# Nanobody mutations against mitochondrial glutaredoxin-2

Target sequence, mitochondrial glutaredoxin-2: MASPKAVEVKNLISSDKVVIFSKTYCPYCKLAKEIFDKLKENYTAIELDLRDDGEEIQGILGEITGAKTVPRVFVKGNCLGGGSDVKTLYEKGELKTLVDA

Starting nanobody, numbered sequentially along the chain: QVQLVESGGGSVQAGGSLRLSCAASGRTFSERNMAWFRQAPGKERENVAVIFAFGGVPYYAESVKGRFTISRDNAKNTVYLQMNSLKPEDTAVYYCAATENAYVPFNLESGYAYWGQGTQVTVSS

Modelled complex:
Amino acid sequence: MASPKAVEVKNLISSDKVVIFSKTYCPYCKLAKEIFDKLKENYTAIELDLRDDGEEIQGILGEITGAKTVPRVFVKGNCLGGGSDVKTLYEKGELKTLVDA
Amino acid sequence: QVQLVESGGGSVQAGGSLRLSCAASGRTFSERNMAWFRQAPGKERENVAVIFAFGGVPYYAESVKGRFTISRDNAKNTVYLQMNSLKPEDTAVYYCAATENAYVPFNLESGYAYWGQGTQVTVSS
């Protein structure tokens, strides 16, 4: 059975078309946001450094995605990986297709 | 434990079509990203297509876009790859693969915990 916090994290993942688990000072998080801005796509950024439960959320992300680094980027609930993964998808012209699918 | 068994491989002339199937055993098929990979002789294994657990969203490698279609049937625990307009360059062993859960990133071979034994596809010119 998933913990109550794990359920909460999964709900956050599904809360918008694009959800970015982020920290306000993180350069790769800023890069991911800029990429979605270039696509003219809205996103919800969940700033873990501004939440009391940020470390717990980050731990859950590590367990379910295999990496606890930020950014953790989700499109329609599906994990695309981190900032470098989003950058690669964008450069290949594949990111917009995934967002629009 | 998940077991994946591919079928539908074979030989076909260029321009032809084949349909691969991958039967999965075990629990929680609907919660896994499913993918097809292929490995041609002397080459590294490469991702061909992914179908996400959520929403059945497909992803395709550039080399197969418009020619291949991935789909899943969660009631039958089966993933399909419809391959049309086949080219000699598509000749490879095709592998079905699955992630442990829906939240594992789709784009890394290392994220796929379960693999089939592979099925040979040969396209002659």

Every structure and outcome here is a computed prediction, with no affinity measurements behind it.

## Step 1: A102W

Q: How does the starting binder respond to A102W in CDR3?

A: It is strongly disfavored by the calculation. Alanine only grazes target C79, and the tryptophan variant cannot be placed reliably, perhaps for lack of room. The starting design remains the incumbent, the best so far.

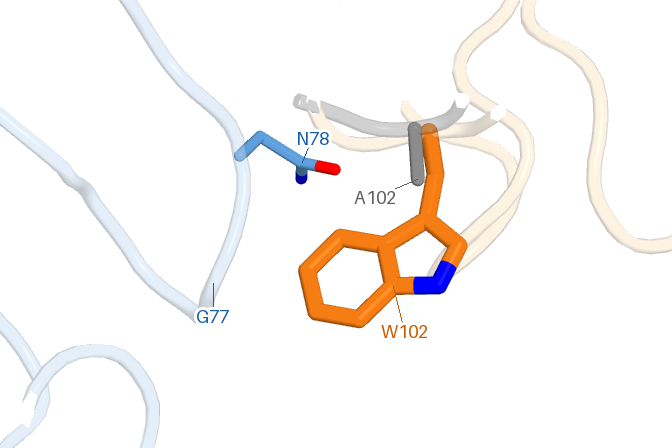
A102W near target G77 and N78, with the old side chain gray, the new one orange and target residues blue. Each close-up shows one of several predicted models, with close polar atoms joined by dashes; the text follows the consensus of the predictions, so the two can differ.

## Step 2: F54I and N107L

Q: What follows from F54I in CDR2 and N107L in CDR3?

A: The modelled interaction gets stronger, making this the incumbent. I54 keeps the backbone hydrogen bond to target N78 but gives up the ring's packing against G77 and N78. L107 trades a hydrogen bond to target D85 for hydrophobic contact with L89. Binder F106 also reaches target L98, and binder K65 bonds to T97. A fuller hydrophobic cluster may help, though neither mutation is tested alone.

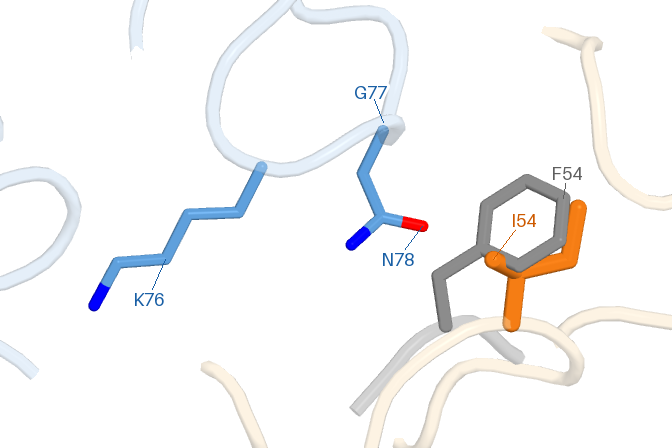
F54I beside target K76, G77 and N78.

## Step 3: Y103H and L107V

Q: How do the CDR3 mutations Y103H and L107V fare?

A: The pair scores far below the incumbent. Y103 lies against the target's helical residues K10, I13 and I64, and L107 against L89. Both replacements are smaller and may cover less nonpolar surface, but no dependable structure emerges.

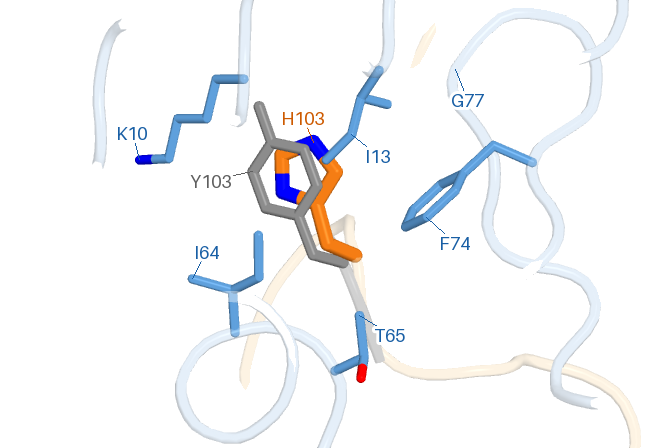
Y103H with target K10, I13 and I64.

## Step 4: Y103R and L108I

Q: What about Y103R with L108I, also in CDR3?

A: The calculation heavily disfavors them, leaving the binding mode unresolved. L108 only brushes target D85, so it has little contact to lose. Arginine replaces a well-packed ring with positive charge near target K10, a plausible but unisolated cause.

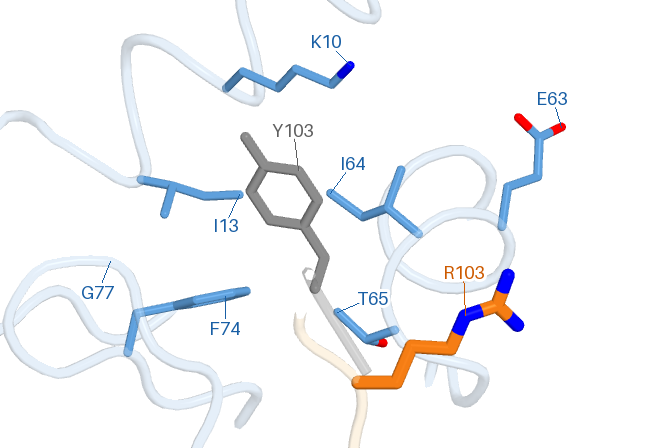
Y103R with target K10, I13, E63 and I64.

## Step 5: G55N, V57I and L108S

Q: What happens with G55N and V57I in CDR2, plus L108S?

A: This variant scores above the incumbent and replaces it. Where glycine made no lasting contact, N55 hydrogen-bonds to target N78 and the backbone of loop residue K76. The longer I57 settles against target A101, which valine only skimmed. S108 loses the faint touch with target D85. The CDR2 gains could explain the result, but credit cannot be divided.

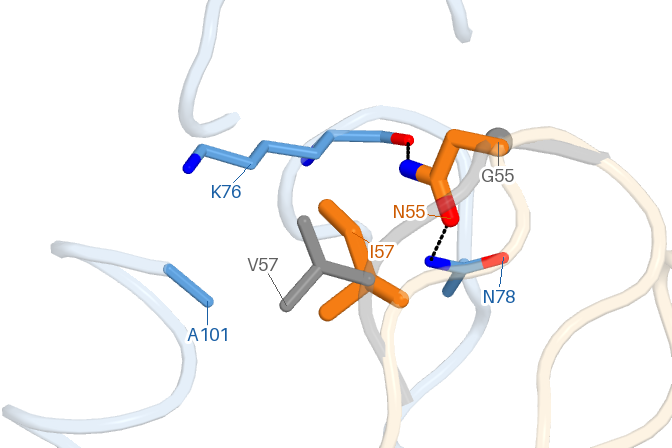
V57I and G55N near target K76, N78 and A101.

## Step 6: Y59F and Y103R

Q: What does Y59F in CDR2 do alongside Y103R?

A: The modelled interaction gets much weaker. Lacking a hydroxyl, F59 loses the hydrogen bond to target E94, and its packing shifts from E94 and L98 to E94 and L89. R103 keeps target I64 and bonds to the G77 backbone, but abandons K10 and I13. Binder N55 and N101 also lose their bonds to target N78 and the I64 backbone, respectively.

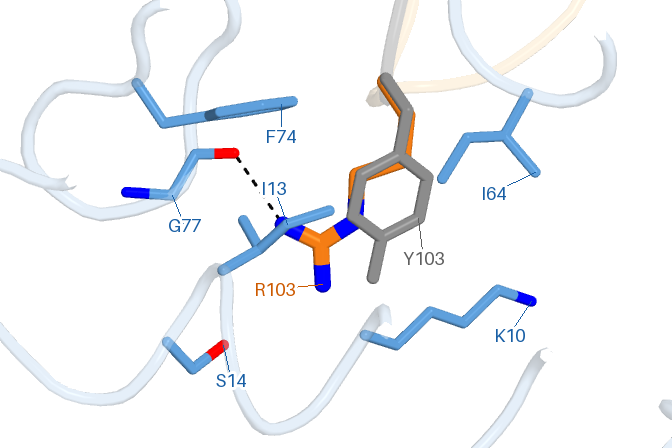
Y103R among target K10, I13, I64 and G77.

## Step 7: I54S

Q: What is the effect of I54S in CDR2?

A: It falls far below the incumbent. Isoleucine here rests against target G77. Serine instead hydrogen-bonds to target N78, while binder N55 loses its own bond to that residue. The swap seems to sacrifice packing merely to relocate a bond.

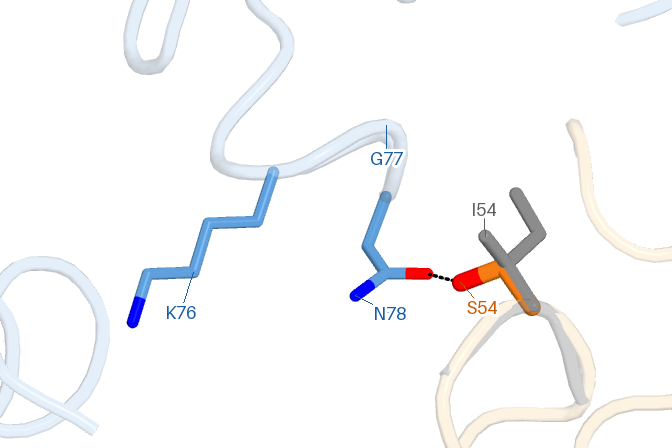
I54S beside target K76, G77 and N78.

## Step 8: N55S, Y103W and F106Y

Q: How do N55S, Y103W and F106Y behave together?

A: They are sharply disfavored by the calculation, with no trustworthy complex. Serine shortens the side chain bridging target K76 and N78, and tryptophan enlarges the ring at K10, I13 and I64. Tyrosine adds a hydroxyl where F106 meets target L80, L89 and L98. Any could be responsible.

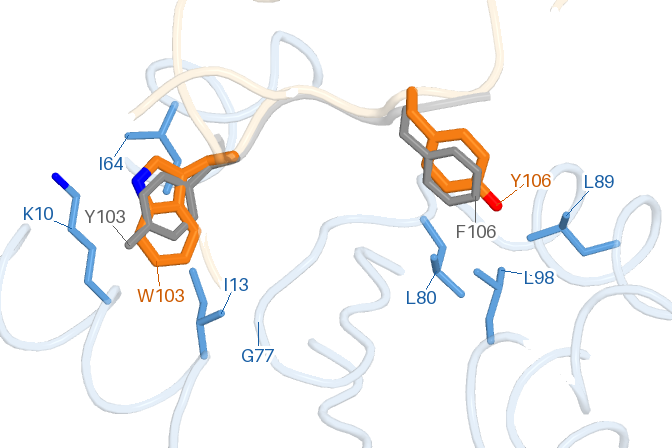
Y103W and F106Y with target K10, I13, I64, L80, L89 and L98.

## Step 9: G111N

Q: What comes of G111N in CDR3?

A: The calculation favors it, and it becomes the incumbent. Neither residue steadily contacts the target. Elsewhere, binder I57 gains contact with target K76, while binder F106 loses a backbone hydrogen bond with C79. These contacts do not clearly explain the gain; replacing flexible glycine might steady the loop.

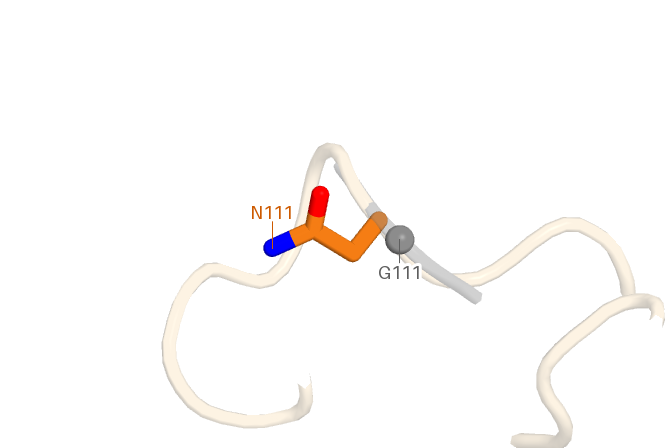
G111N, with no target residue close enough to draw.

## Step 10: N101A and F106Y

Q: Where do N101A and F106Y in CDR3 leave the design?

A: They put it far below the incumbent. Alanine cannot supply N101's hydrogen bond to the target I64 backbone. Y106 keeps target L80 but loses L89 and L98, suggesting that a hydroxyl suits this leucine patch poorly. Binder E62 also loses its backbone bond to target E94.

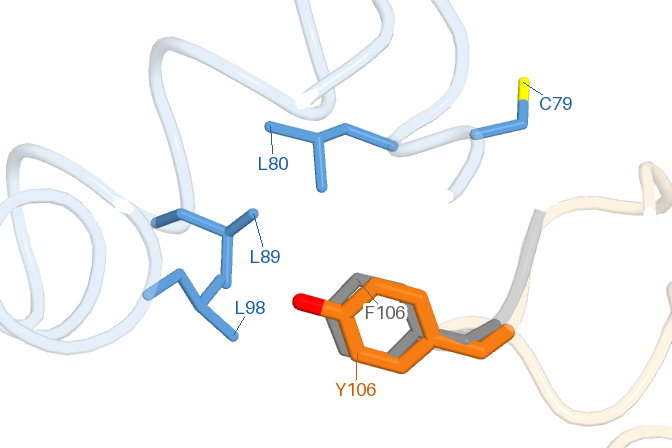
F106Y near target C79, L80, L89 and L98.

## Step 11: F106K and L107Y

Q: What happens when CDR3 takes F106K and L107Y?

A: The modelled interaction weakens greatly, and the binder's placement is uncertain. F106 and L107 together cover target L80, L89 and L98. Burying lysine's charge there is probably costly, and tyrosine may crowd L89.

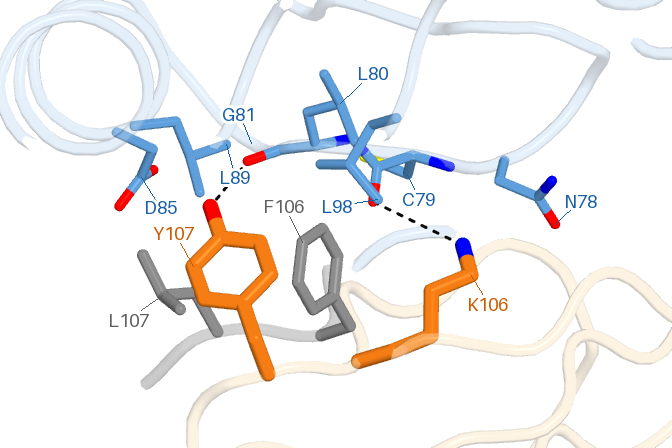
F106K and L107Y near target L80, D85, L89 and L98.

## Step 12: Y59W and Y103D

Q: How does Y59W combine with Y103D?

A: The result is strongly disfavored by the calculation. W59 retains target E94 and L98, adds L89, and redirects its hydrogen bond to the E94 backbone. D103 forms a salt bridge with target K10 and keeps I64, but loses I13, while binder N101 loses its bond to I64. Despite gains at binder E62, K65 and F106, the new contacts apparently cannot replace the tyrosines.

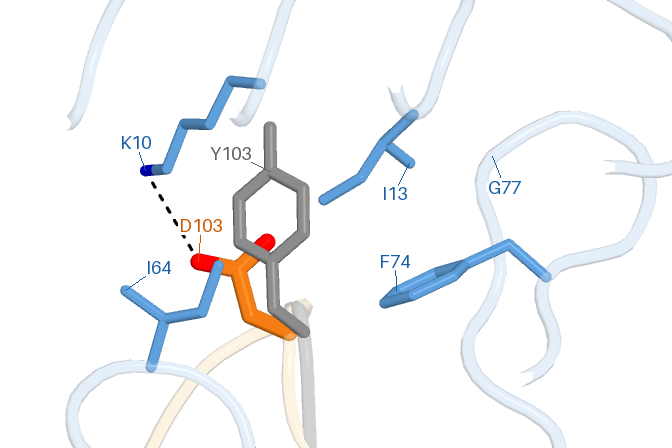
Y103D with target K10, I13 and I64.

## Step 13: F52P and I54T

Q: What do F52P and I54T do in CDR2?

A: Together they score far below the incumbent. F52 spans target N78 and L98, whereas proline reaches only N78. T54 turns a marginal contact into a hydrogen bond with N78, which binder F106 now touches too. However, binder I57, E62 and K65 lose links to target K76, E94 and T97, respectively, hinting at a shifted fit.

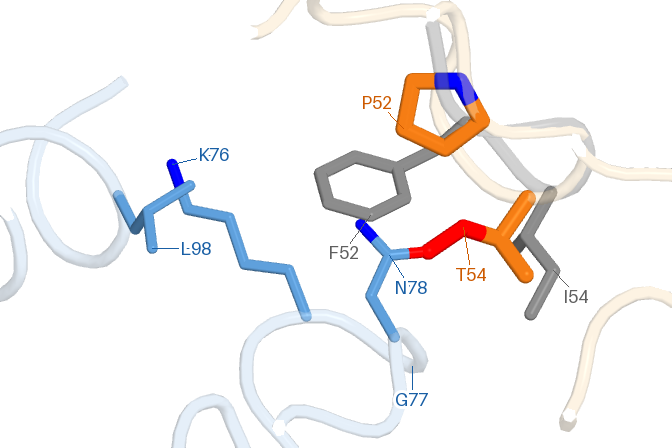
I54T and F52P near target K76, G77, N78 and L98.

## Step 14: N101S

Q: What does N101S change in CDR3?

A: It scores about level with the incumbent, which stays. The shorter serine loses the hydrogen bond to the target I64 backbone and just skims that residue. The bond therefore looks dispensable, which casts suspicion on F106Y in step 10.

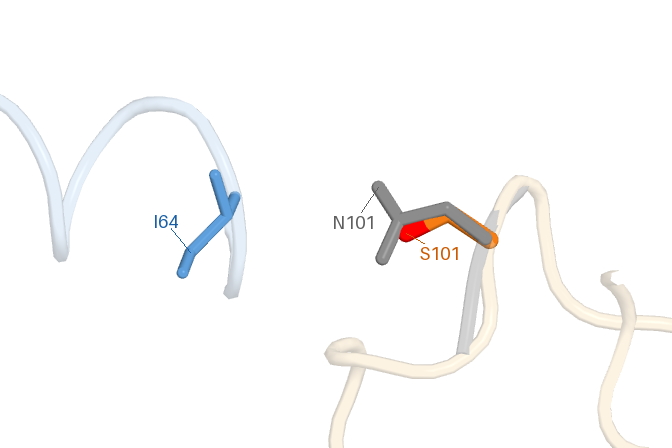
N101S beside target I64.

## Step 15: F52L and Y103G

Q: How do F52L and Y103G compare with the incumbent?

A: The modelled interaction is far weaker. L52 keeps target N78 but loses L98. Glycine has no side chain to cover target K10, I13 and I64, leaving only glancing contacts. Binder F106 also loses target L89, and binder N101 its bond to I64. Lost packing is the likely cost.

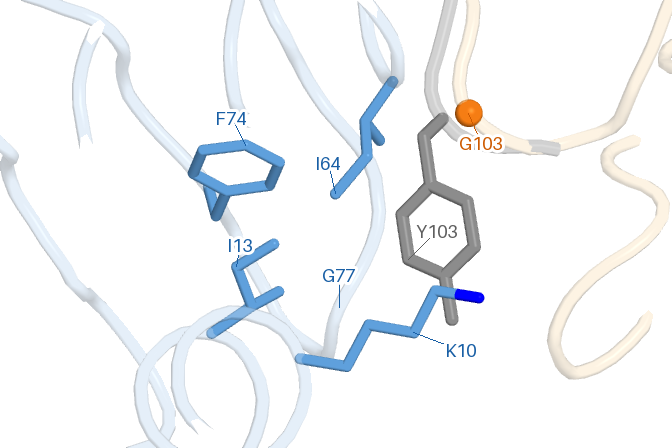
Y103G with target K10, I13 and I64.

## Step 16: Y103E and P105L

Q: What results from Y103E and P105L in CDR3?

A: The calculation disfavors them by a wide margin and finds no reliable arrangement. Glutamate brings charge toward target I13 and I64. Leucine removes the proline that fits against target T65, C79 and G81 and presumably shapes the loop.

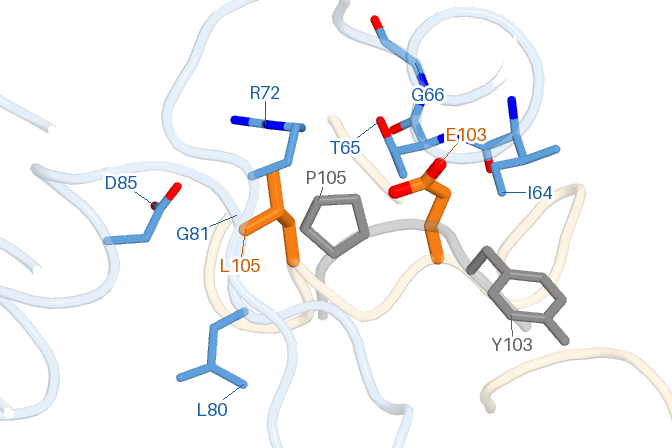
Y103E and P105L laid onto the earlier design's pose, near target I64, T65, R72 and G81.

## Step 17: N55L and P105V

Q: How does the binder take N55L and P105V?

A: It drops far below the incumbent. L55 leans on target K76, but its nonpolar side chain cannot make asparagine's hydrogen bonds. V105 keeps target C79 and G81 and loses T65. Binder K65 also parts from target T97, and binder F106 from L98. Both loops seem to fit less well.

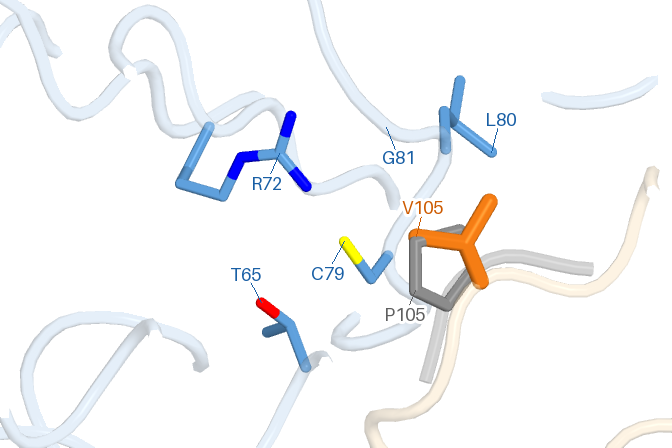
P105V near target T65, C79 and G81.

## What the target wants from a binder

The best design comes from step 9 and carries F54I, G55N, V57I, N107L, L108S and G111N. Its modelled interaction is much stronger than the starting design's, and its interface is predicted with confidence.

Final sequence: QVQLVESGGGSVQAGGSLRLSCAASGRTFSERNMAWFRQAPGKERENVAVIFAINGIPYYAESVKGRFTISRDNAKNTVYLQMNSLKPEDTAVYYCAATENAYVPFLSESNYAYWGQGTQVTVSS

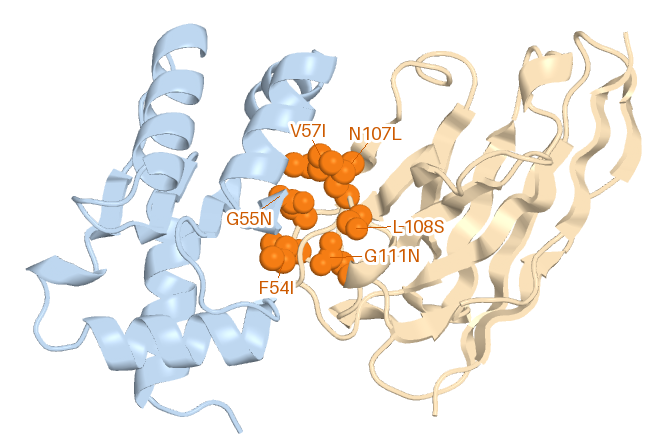
The final complex, with the target pale blue, the binder pale orange and side chains that differ from the start as orange spheres.

In CDR3, the predictions favor Y103 against target K10, I13 and I64, P105 against T65, C79 and G81, and hydrophobic F106 and L107 over the L80, L89 and L98 patch. Binder position 102 is best kept small, 101 accepts asparagine or serine, and asparagine is preferred to glycine at 111.

In CDR2, they favor aromatic F52 across target N78 and L98, nonpolar I54, N55 bonding to K76 and N78, I57 against K76 and A101, and Y59 bonding to E94. Binder framework residues E62 and K65 add hydrogen bonds to target E94 and T97.

The predictions argue against small polar residues at binder 54, polar groups at 106, and replacing Y103, even to gain a salt bridge. Most of these preferences rest on combined mutations, so the clearest warnings are the two tested alone, A102W and I54S.